The target is Pyridoxamine 5'-phosphate oxidase putative domain-containing protein, from Bacteria.

Target sequence: MKLTDEMKNVLKVGSDNSVVTYITTSSCDGSCNVHLQPYTDVYKDEFIFAPDLFAQKTKININENRLAVLTIAHPSEGKTWAFRGPCNLIQWGHPPKFNFHGVTAGDVLEKWGDWGSLESFDSVDDDIKPKAIGQRGVFVLKVEEVYSYKADESGSKIL

Starting minibinder sequence: HLSLSSKAAKQRLIQELFQAAQDLLAEFLEENGLSPDEPLSEEEEEDARDFFWDRMAEVIEESGYDAEKLEPIVMGMLEQMLEMRRAARQ

The two are predicted to dock like this:
């Protein structure tokens, strides 16, 4: 799957007040969970990286099955994309021999330093700094399908 | 209308919308005598969409948000729940 430049730009700039980004996962029985993901980035036009920011049920679900959907919504612009595919988690503190569809721990750890400078999440919990949050992990999502939930596209697959 | 100016407000909004969406889907299943353990037919999924939007719009407006602006998020949540339900029951 090759993400378009528009999709990559939205994923790279992070969230401001006009954007809502979240990850949807499910247990093996289909019970769903959503978790806010205010920071995302793209790797090799095919992968989305997102930091593990206090994820609990999301981590449990990803370990049970790999399916995740990352949604980026721009309510003021009427654009909503959902990026679907297998997802894995690399966790800090236990440097692993991580390899997920060719993405290595080294590829992910470079982006990890960037996450430590993200100040906007501090406003949600002033006692936790971005660097301390970065010790939890990074979700790596391989994008296989993209859907649009625009008013006139109503959940259409667009790639 | 409430602002989505902070991550705490966004997190609360997403969690509240998703909880309401789950409750409504459960209500739809119960009212129609549908098993929580079986996939829905295409007709039943369409019925769920019809049942869902009007009730979610009311909840959103009562909370002080603009339902039209949040429609892609809310209907996207329903589609994802339906998809995850299908994947688990294949």
């Amino acid at each position: 799957m090759k993400l378009t430049d528009e999709m990559k730009n939205v994923l790279k700039v992070g969230s401001d007040n006009s954007v809502v980004t979240y990850i949807t996962t499910s247990s093996c029985d289909g019970s769903c969970n959503v978790h806010l993901q205010p920071y995302t980035d793209v790797y090799k036009d095919e992968f989305i990286f997102a930091p593990d920011l206090f994820a609990q049920k999301t981590k449990i679900n990803i370990n049970e099955n790999r399916l995740a959907v990352l949604t980026i919504a721009h309510p003021s612009e009427g654009k909503t994309w959902a990026f679907r595919g297998p997802c894995n988690l690399i966790q800090w503190g236990h440097p692993p021999k991580f390899n997920f569809h060719g993405v290595t721990a080294g590829d992910v750890l470079e982006k990890w330093g960037d996450w430590g400078s993200l100040e906007s999440f501090d406003s949600v919990d002033d006692d936790i700094k971005p660097k301390a949050i970065g010790q939890r992990g990074v979700f790596v999502l391989k994008v296989e399908e993209v859907y649009s939930y625009k008013a006139d596209e109503s959940g259409s697959k667009i790639l | 209308h409430l602002s989505l100016s902070s991550k705490a407000a966004k997190q609360r909004l997403i969690q509240e919308l998703f909880q309401a969406a789950q409750d409504l889907l459960a209500e739809f299943l119960e009212e129609n005598g549908l098993s929580p353990d079986e996939p829905l037919s295409e007709e039943e999924e369409e019925d769920a969409r019809d049942f869902f939007w009007d009730r979610m719009a009311e909840v959103i407006e009562e909370s002080g948000y603009d339902a039209e602006k949040l429609e892609p998020i809310v209907m996207g949540m329903l589609e994802q729940m339906l998809e995850m339900r299908r994947a688990a029951r294949q």

All structures and binding changes described here are computed predictions, unconfirmed by measurement.

## Mutant 1

The edits are F18->M/F28->W, both in helix 1 of the binder. F18 lies against target C32, N33 and V34, while F28 makes no lasting target contact. The mutant is likely a far poorer binder than its parent, the starting design, and is discarded. It cannot be placed reliably on the target. Losing the flat ring of F18 may be responsible, but the two edits cannot be separated.

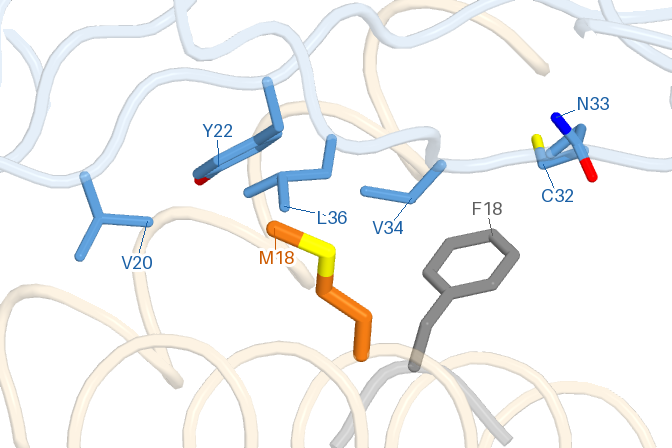
F18->M near target C32, N33 and V34, with the old side chain in gray, the new one in orange and target residues in blue. In every panel, a dashed line is a polar contact in that particular model; the text counts only contacts that most of the models share.

## Mutant 2

The edits are K7->R/Q80->H/R89->L. In helix 1, K7 touches target P38, Y39 and F121. In helix 3, Q80 hydrogen-bonds to target T24 and T71, and R89 to the backbone of target D29. Against the target, the combination makes for a much worse predicted binder, and the parent stays.

R7 bonds to the target P38 backbone, H80 keeps the T71 bond but loses that to T24, and L89 rests against target D29 and G30. Binder P72 and E79 leave target Y149, and binder E83 loses its packing with target R84. Loosening along helix 3 may contribute, though no single edit can be blamed.

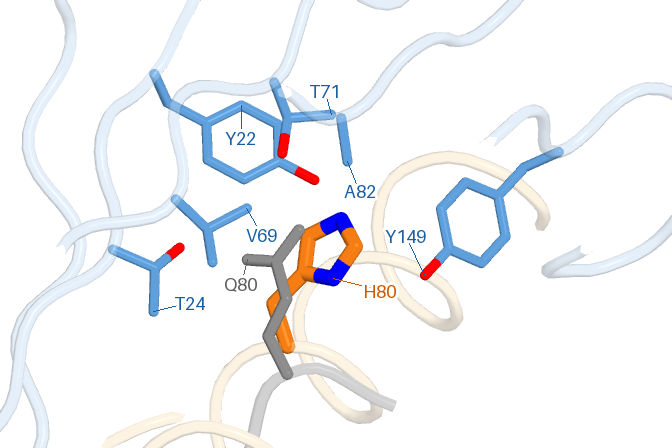
Q80->H among target Y22, T24, V69, T71, A82 and Y149.

## Mutant 3

The edit is Q11->E, in helix 1. Q11 touches target L36 and hydrogen-bonds to its backbone. Computed against the parent, the outcome is negative for binding, and the edit is dropped. E11 still touches L36, but the bond is gone, and binder K7, K10 and I14 lose contact with target Y39, L36 and V34, respectively. A carboxylate cannot donate a hydrogen bond as an amide can, which probably matters while this parent uses that bond.

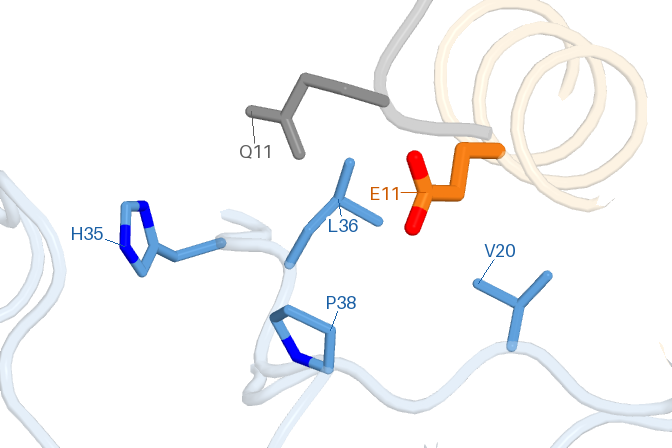
Q11->E beside target V20, H35, L36 and P38.

## Mutant 4

The edit is Q22->N, at a helix 1 position that only grazes target C32. The N22 form is predicted to grip the target less tightly, so the parent stays. The shorter amide has no lasting target contact, and binder K10 loses touch with target L36. These small differences do not clearly explain the decline.

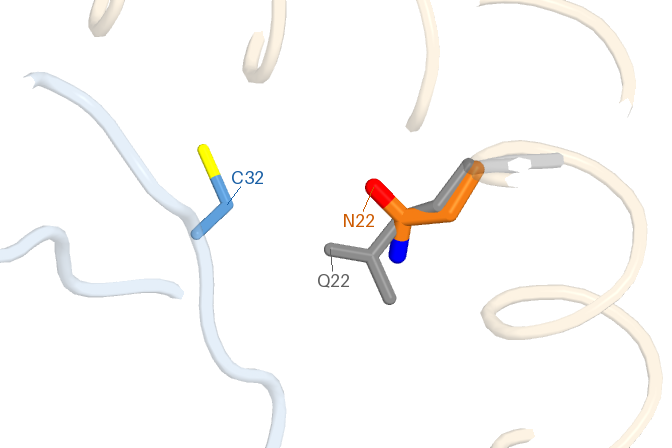
Q22->N near target C32.

## Mutant 5

The edit is R89->I, near the end of helix 3, where R89 hydrogen-bonds to the backbone of target D29. Our model estimates that it greatly diminishes binding, and it is not retained. No dependable bound arrangement emerges. Isoleucine cannot make the side-chain bond, and its branching near the backbone may also suit the helix end poorly.

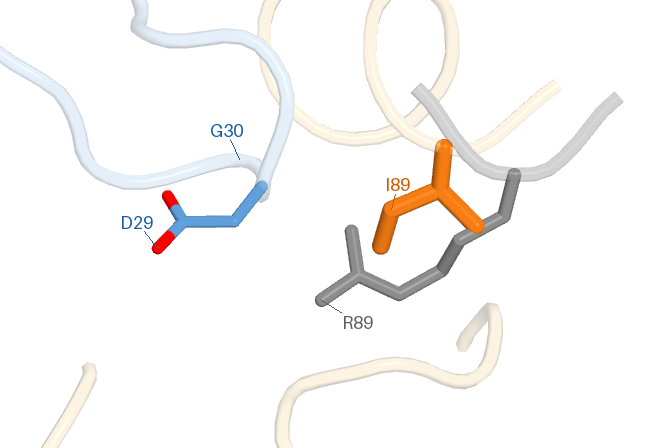
R89->I beside target D29 and G30.

## Mutant 6

The edits are K7->N/K10->T. K7 reaches target P38, Y39 and F121, while K10 hydrogen-bonds to the backbone of target D16 and V19 and lies along V20 and L36. The change is predicted to hurt binding severely and is discarded. The mutant's position on the target is uncertain. Both replacements are short and uncharged, so lost reach is a plausible cause, although neither is tested alone.

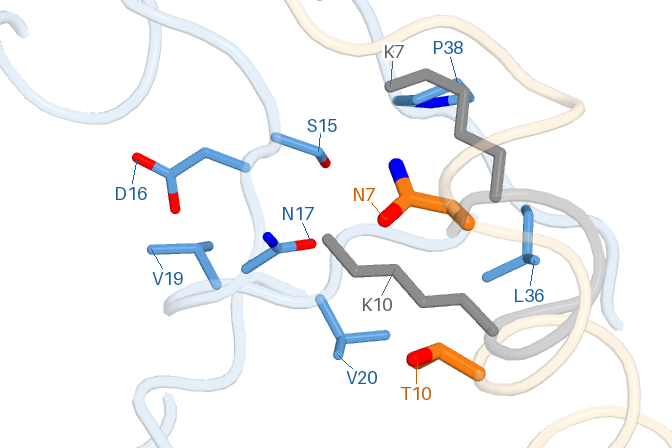
K7->N/K10->T near target D16, V19, V20, L36 and P38.

## Mutant 7

The edits are K7->R/A26->R, both in helix 1. K7 touches target P38, Y39 and F121, and A26 has no persistent target partner. This mutant is likely a better binder than the parent and replaces it, carrying both edits forward.

R7 lies against target L36 and D125, while R26 stays clear of the interface. Binder L2 and L4 now meet target P75, and L4 also meets V20. Arginine's long, positive side chain may suit the acidic D125, and the extra nonpolar contact may help. However, R7 also appears in mutant 2, and the credit cannot be divided between the edits.

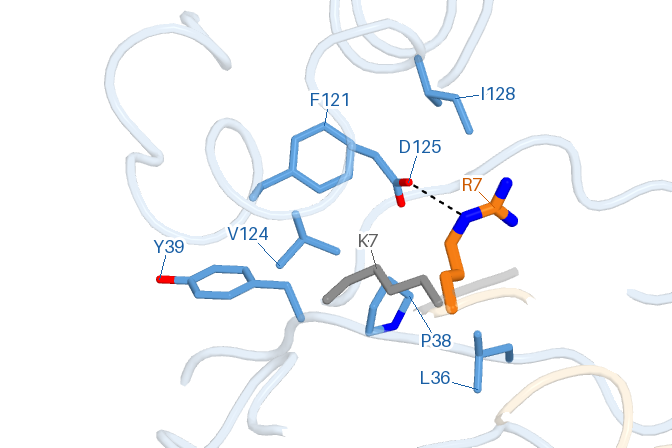
K7->R among target L36, P38, Y39, F121 and D125.

## Mutant 8

The edit is Q80->H, this time alone. Q80 hydrogen-bonds to target T24 and T71 and touches V69. Against the target, the edit makes for a far worse predicted binder, and the parent stays. The complex cannot be modelled with confidence. In these surroundings, a rigid ring probably cannot reproduce the bonds that the flexible amide makes with the threonines.

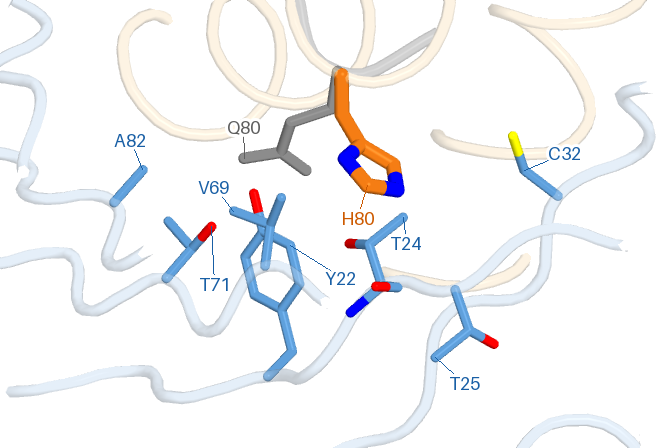
Q80->H near target T24, V69 and T71.

## Mutant 9

The edits are S5->K/I14->L. S5, in a binder loop, brushes target N17, and I14 in helix 1 nestles against target V20, Y22 and V34. Computed against the parent, the outcome is strongly negative for binding, and neither edit is kept. No reliable binding mode is found. Leucine matches isoleucine in size, so this nonpolar patch may be sensitive to shape, although K5 could also be the cause.

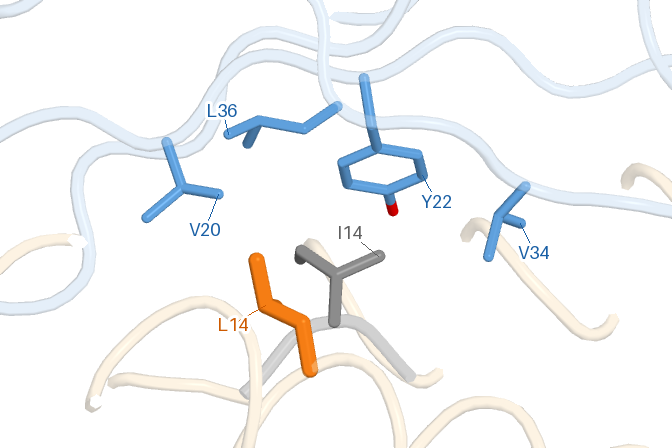
I14->L near target V20, Y22, V34 and L36, with the mutant laid onto the parent's pose.

## Mutant 10

The edit is Q11->E, now in the parent carrying R7 and R26, where Q11 makes only glancing contact with target L36. The E11 form is predicted to grip the target more tightly and becomes the parent.

E11 settles against L36 and binder W53 meets target D152, while binder R89 loses its bond to target D29. Unlike in mutant 3, the glutamine has no backbone bond to give up, which may explain the reversal. Glutamate could also pair with binder R7 one helical turn away, but that is conjecture.

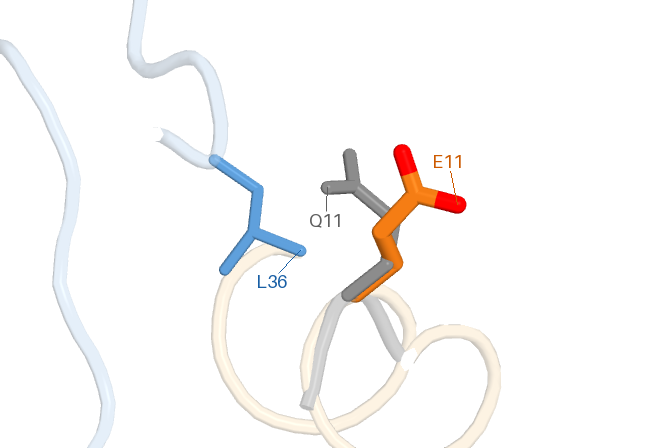
Q11->E beside target L36.

## Mutant 11

The edits are E79->Y/Q80->H/R89->L, all in helix 3. E79 skims target Y149 and S154, Q80 hydrogen-bonds to target T24 and T71, and R89 now only brushes target C28. Our model estimates that the combination boosts binding, and all three edits pass into the new parent.

Y79 lies against target Y147 and Y149. H80 touches both tyrosines, along with target V69 and A82, and hydrogen-bonds to Y149. L89 covers target D29 and G30. Binder E83 regains packing with target R84, and binder M84 forms a backbone bond with target S26. Some peripheral contacts lapse, and binder E68 approaches the like-charged target D152.

Because H80 fares badly in mutants 2 and 8, its value seems to depend on context, perhaps on Y79 completing an aromatic cluster. The R89 bond is also already gone, so leucine sacrifices less here. Individual contributions remain unresolved.

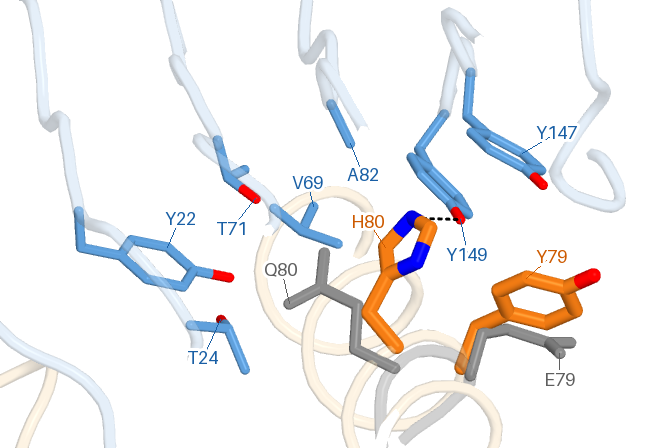
E79->Y/Q80->H among target T24, V69, T71, A82, Y147 and Y149.

## Mutant 12

The edits are P72->S/A88->M, in helix 3. P72 rests against target Y149, K150 and A151, and A88 lightly contacts target S26, S27, C28, G30 and N65. The change is predicted to hurt binding, so the parent stays.

S72 keeps Y149 and hydrogen-bonds to target T80, while M88 fills in against target S26, C28, G30 and N65. However, binder Y79 loses target Y147 and binder H80 loses target A82. Disturbing the aromatic cluster may outweigh the new contacts, and either edit could be responsible.

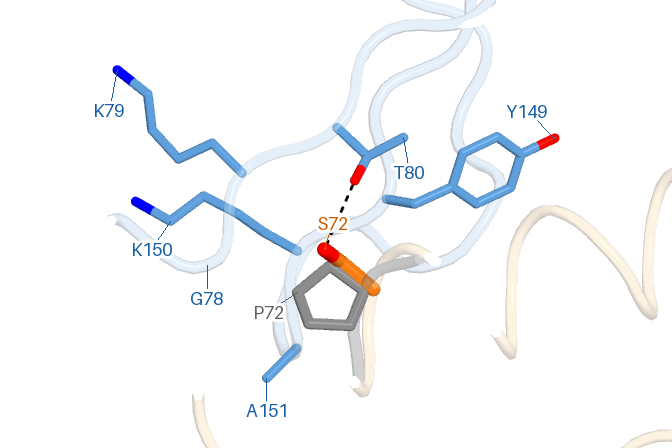
P72->S near target T80, Y149, K150 and A151.

## Mutant 13

The edits are Y65->M/M77->I. Y65 sits in a binder loop without lasting target contact, and M77 in helix 3 touches target Y22. The mutant is likely a much poorer binder than the parent and is discarded.

M65 remains off the interface. I77 still touches target Y22, which gains hydrogen bonds involving the backbone at binder positions 73 and 77. Binder R7 and P72 lose target L36 and K150, respectively. The contacts hardly explain so large a decline; stiffer packing at position 77 or a disturbed binder fold are possibilities.

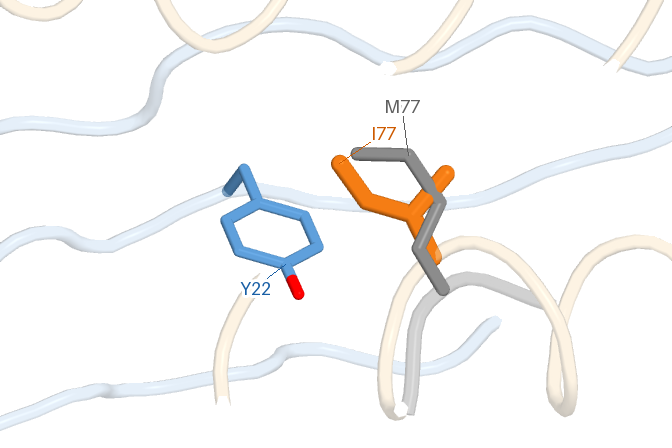
M77->I beside target Y22.

## Mutant 14

The edits are I14->Y/F18->M. I14 contacts target V20, Y22 and V34, and F18 contacts target C32, N33 and V34. Against the target, the pair makes for a far worse predicted binder and is not retained.

The binder shifts on the target. Y14 keeps only V20, M18 moves to target Y22, V34, H35 and L36, and binder R7 and K10 both lose L36. Together with mutants 1 and 9, this suggests that the original side-chain shapes hold helix 1 in register, although neither position is edited alone.

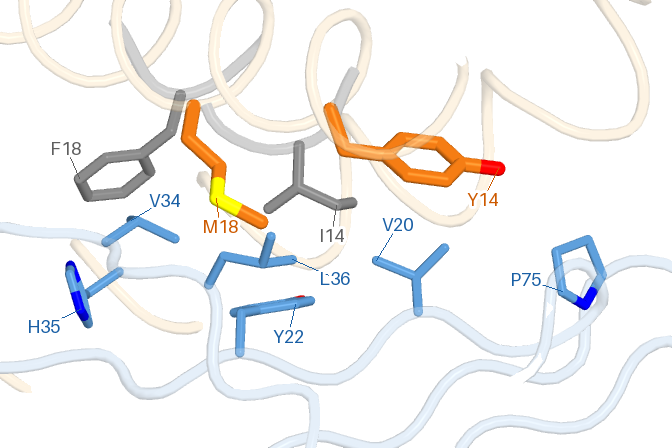
I14->Y/F18->M near target V20, Y22, V34, H35 and L36, with the parent laid onto the new pose.

## Mutant 15

The edit is M77->Y, again replacing the methionine that touches target Y22. Computed against the parent, the outcome is sharply negative for binding, and the edit is dropped. The model finds no trustworthy placement. Together with mutant 13, this hints that the site accommodates a slender, flexible chain more readily than a branched or aromatic one.

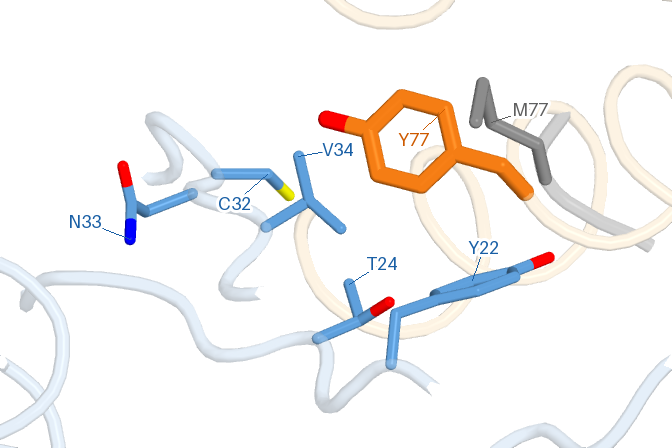
M77->Y near target Y22, T24, C32, N33 and V34.

## Mutant 16

The edit is M84->Q, in helix 3. M84 lies against target T24, T25, S26, L67, A68 and V69 and forms a backbone hydrogen bond with S26. The Q84 form is predicted to grip the target far less tightly, so the parent stays. Q84 hydrogen-bonds to target S26 and N65 and touches C32, but leaves L67, A68 and V69. Polar bonds probably cannot repay the lost nonpolar burial.

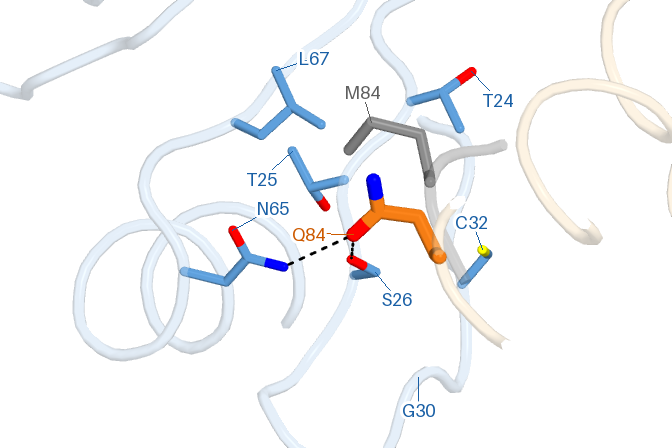
M84->Q among target T24, T25, S26, C32, N65 and L67.

## Final design and target preferences

The best design is mutant 11, carrying K7->R/Q11->E/A26->R/E79->Y/Q80->H/R89->L. It is predicted to bind far better than the start, with a confidently modelled interface.

Final sequence: HLSLSSRAAKERLIQELFQAAQDLLREFLEENGLSPDEPLSEEEEEDARDFFWDRMAEVIEESGYDAEKLEPIVMGMLYHMLEMRRAALQ

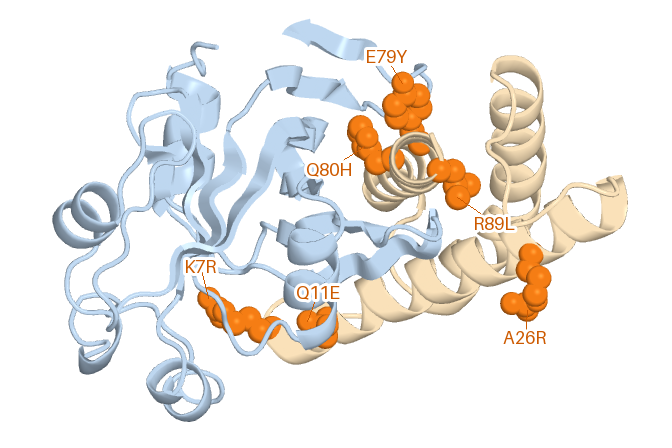
The whole final complex, with the target in pale blue, the binder in pale orange and side chains that differ from the start as orange spheres.

On helix 1, the predictions favor long basic residues at positions 7 and 10. In the final model, R7 hydrogen-bonds to target Y39 and K10 to the target V19 backbone. The nonpolar I14 and aromatic F18 cover target V20, Y22 and C32 to V34. Glutamate at position 11 is favored only in the parent where glutamine no longer bonds to target L36.

On helix 3, the predictions favor flexible, nonpolar methionines at positions 77 and 84, facing target Y22 and the patch around target L67 and V69. They also favor keeping P72 beside target Y149 and introducing Y79, H80 and L89 together, with the rings against target Y147 and Y149. Binder E83 supplies a salt bridge to target R84.

The predictions argue against shortening positions 7 and 10 together, shortening Q22, reshaping positions 14, 18 or 77, making position 84 polar, placing isoleucine at 89, or introducing H80 alone. Added hydrogen bonds are not expected to help when they come at the cost of established packing.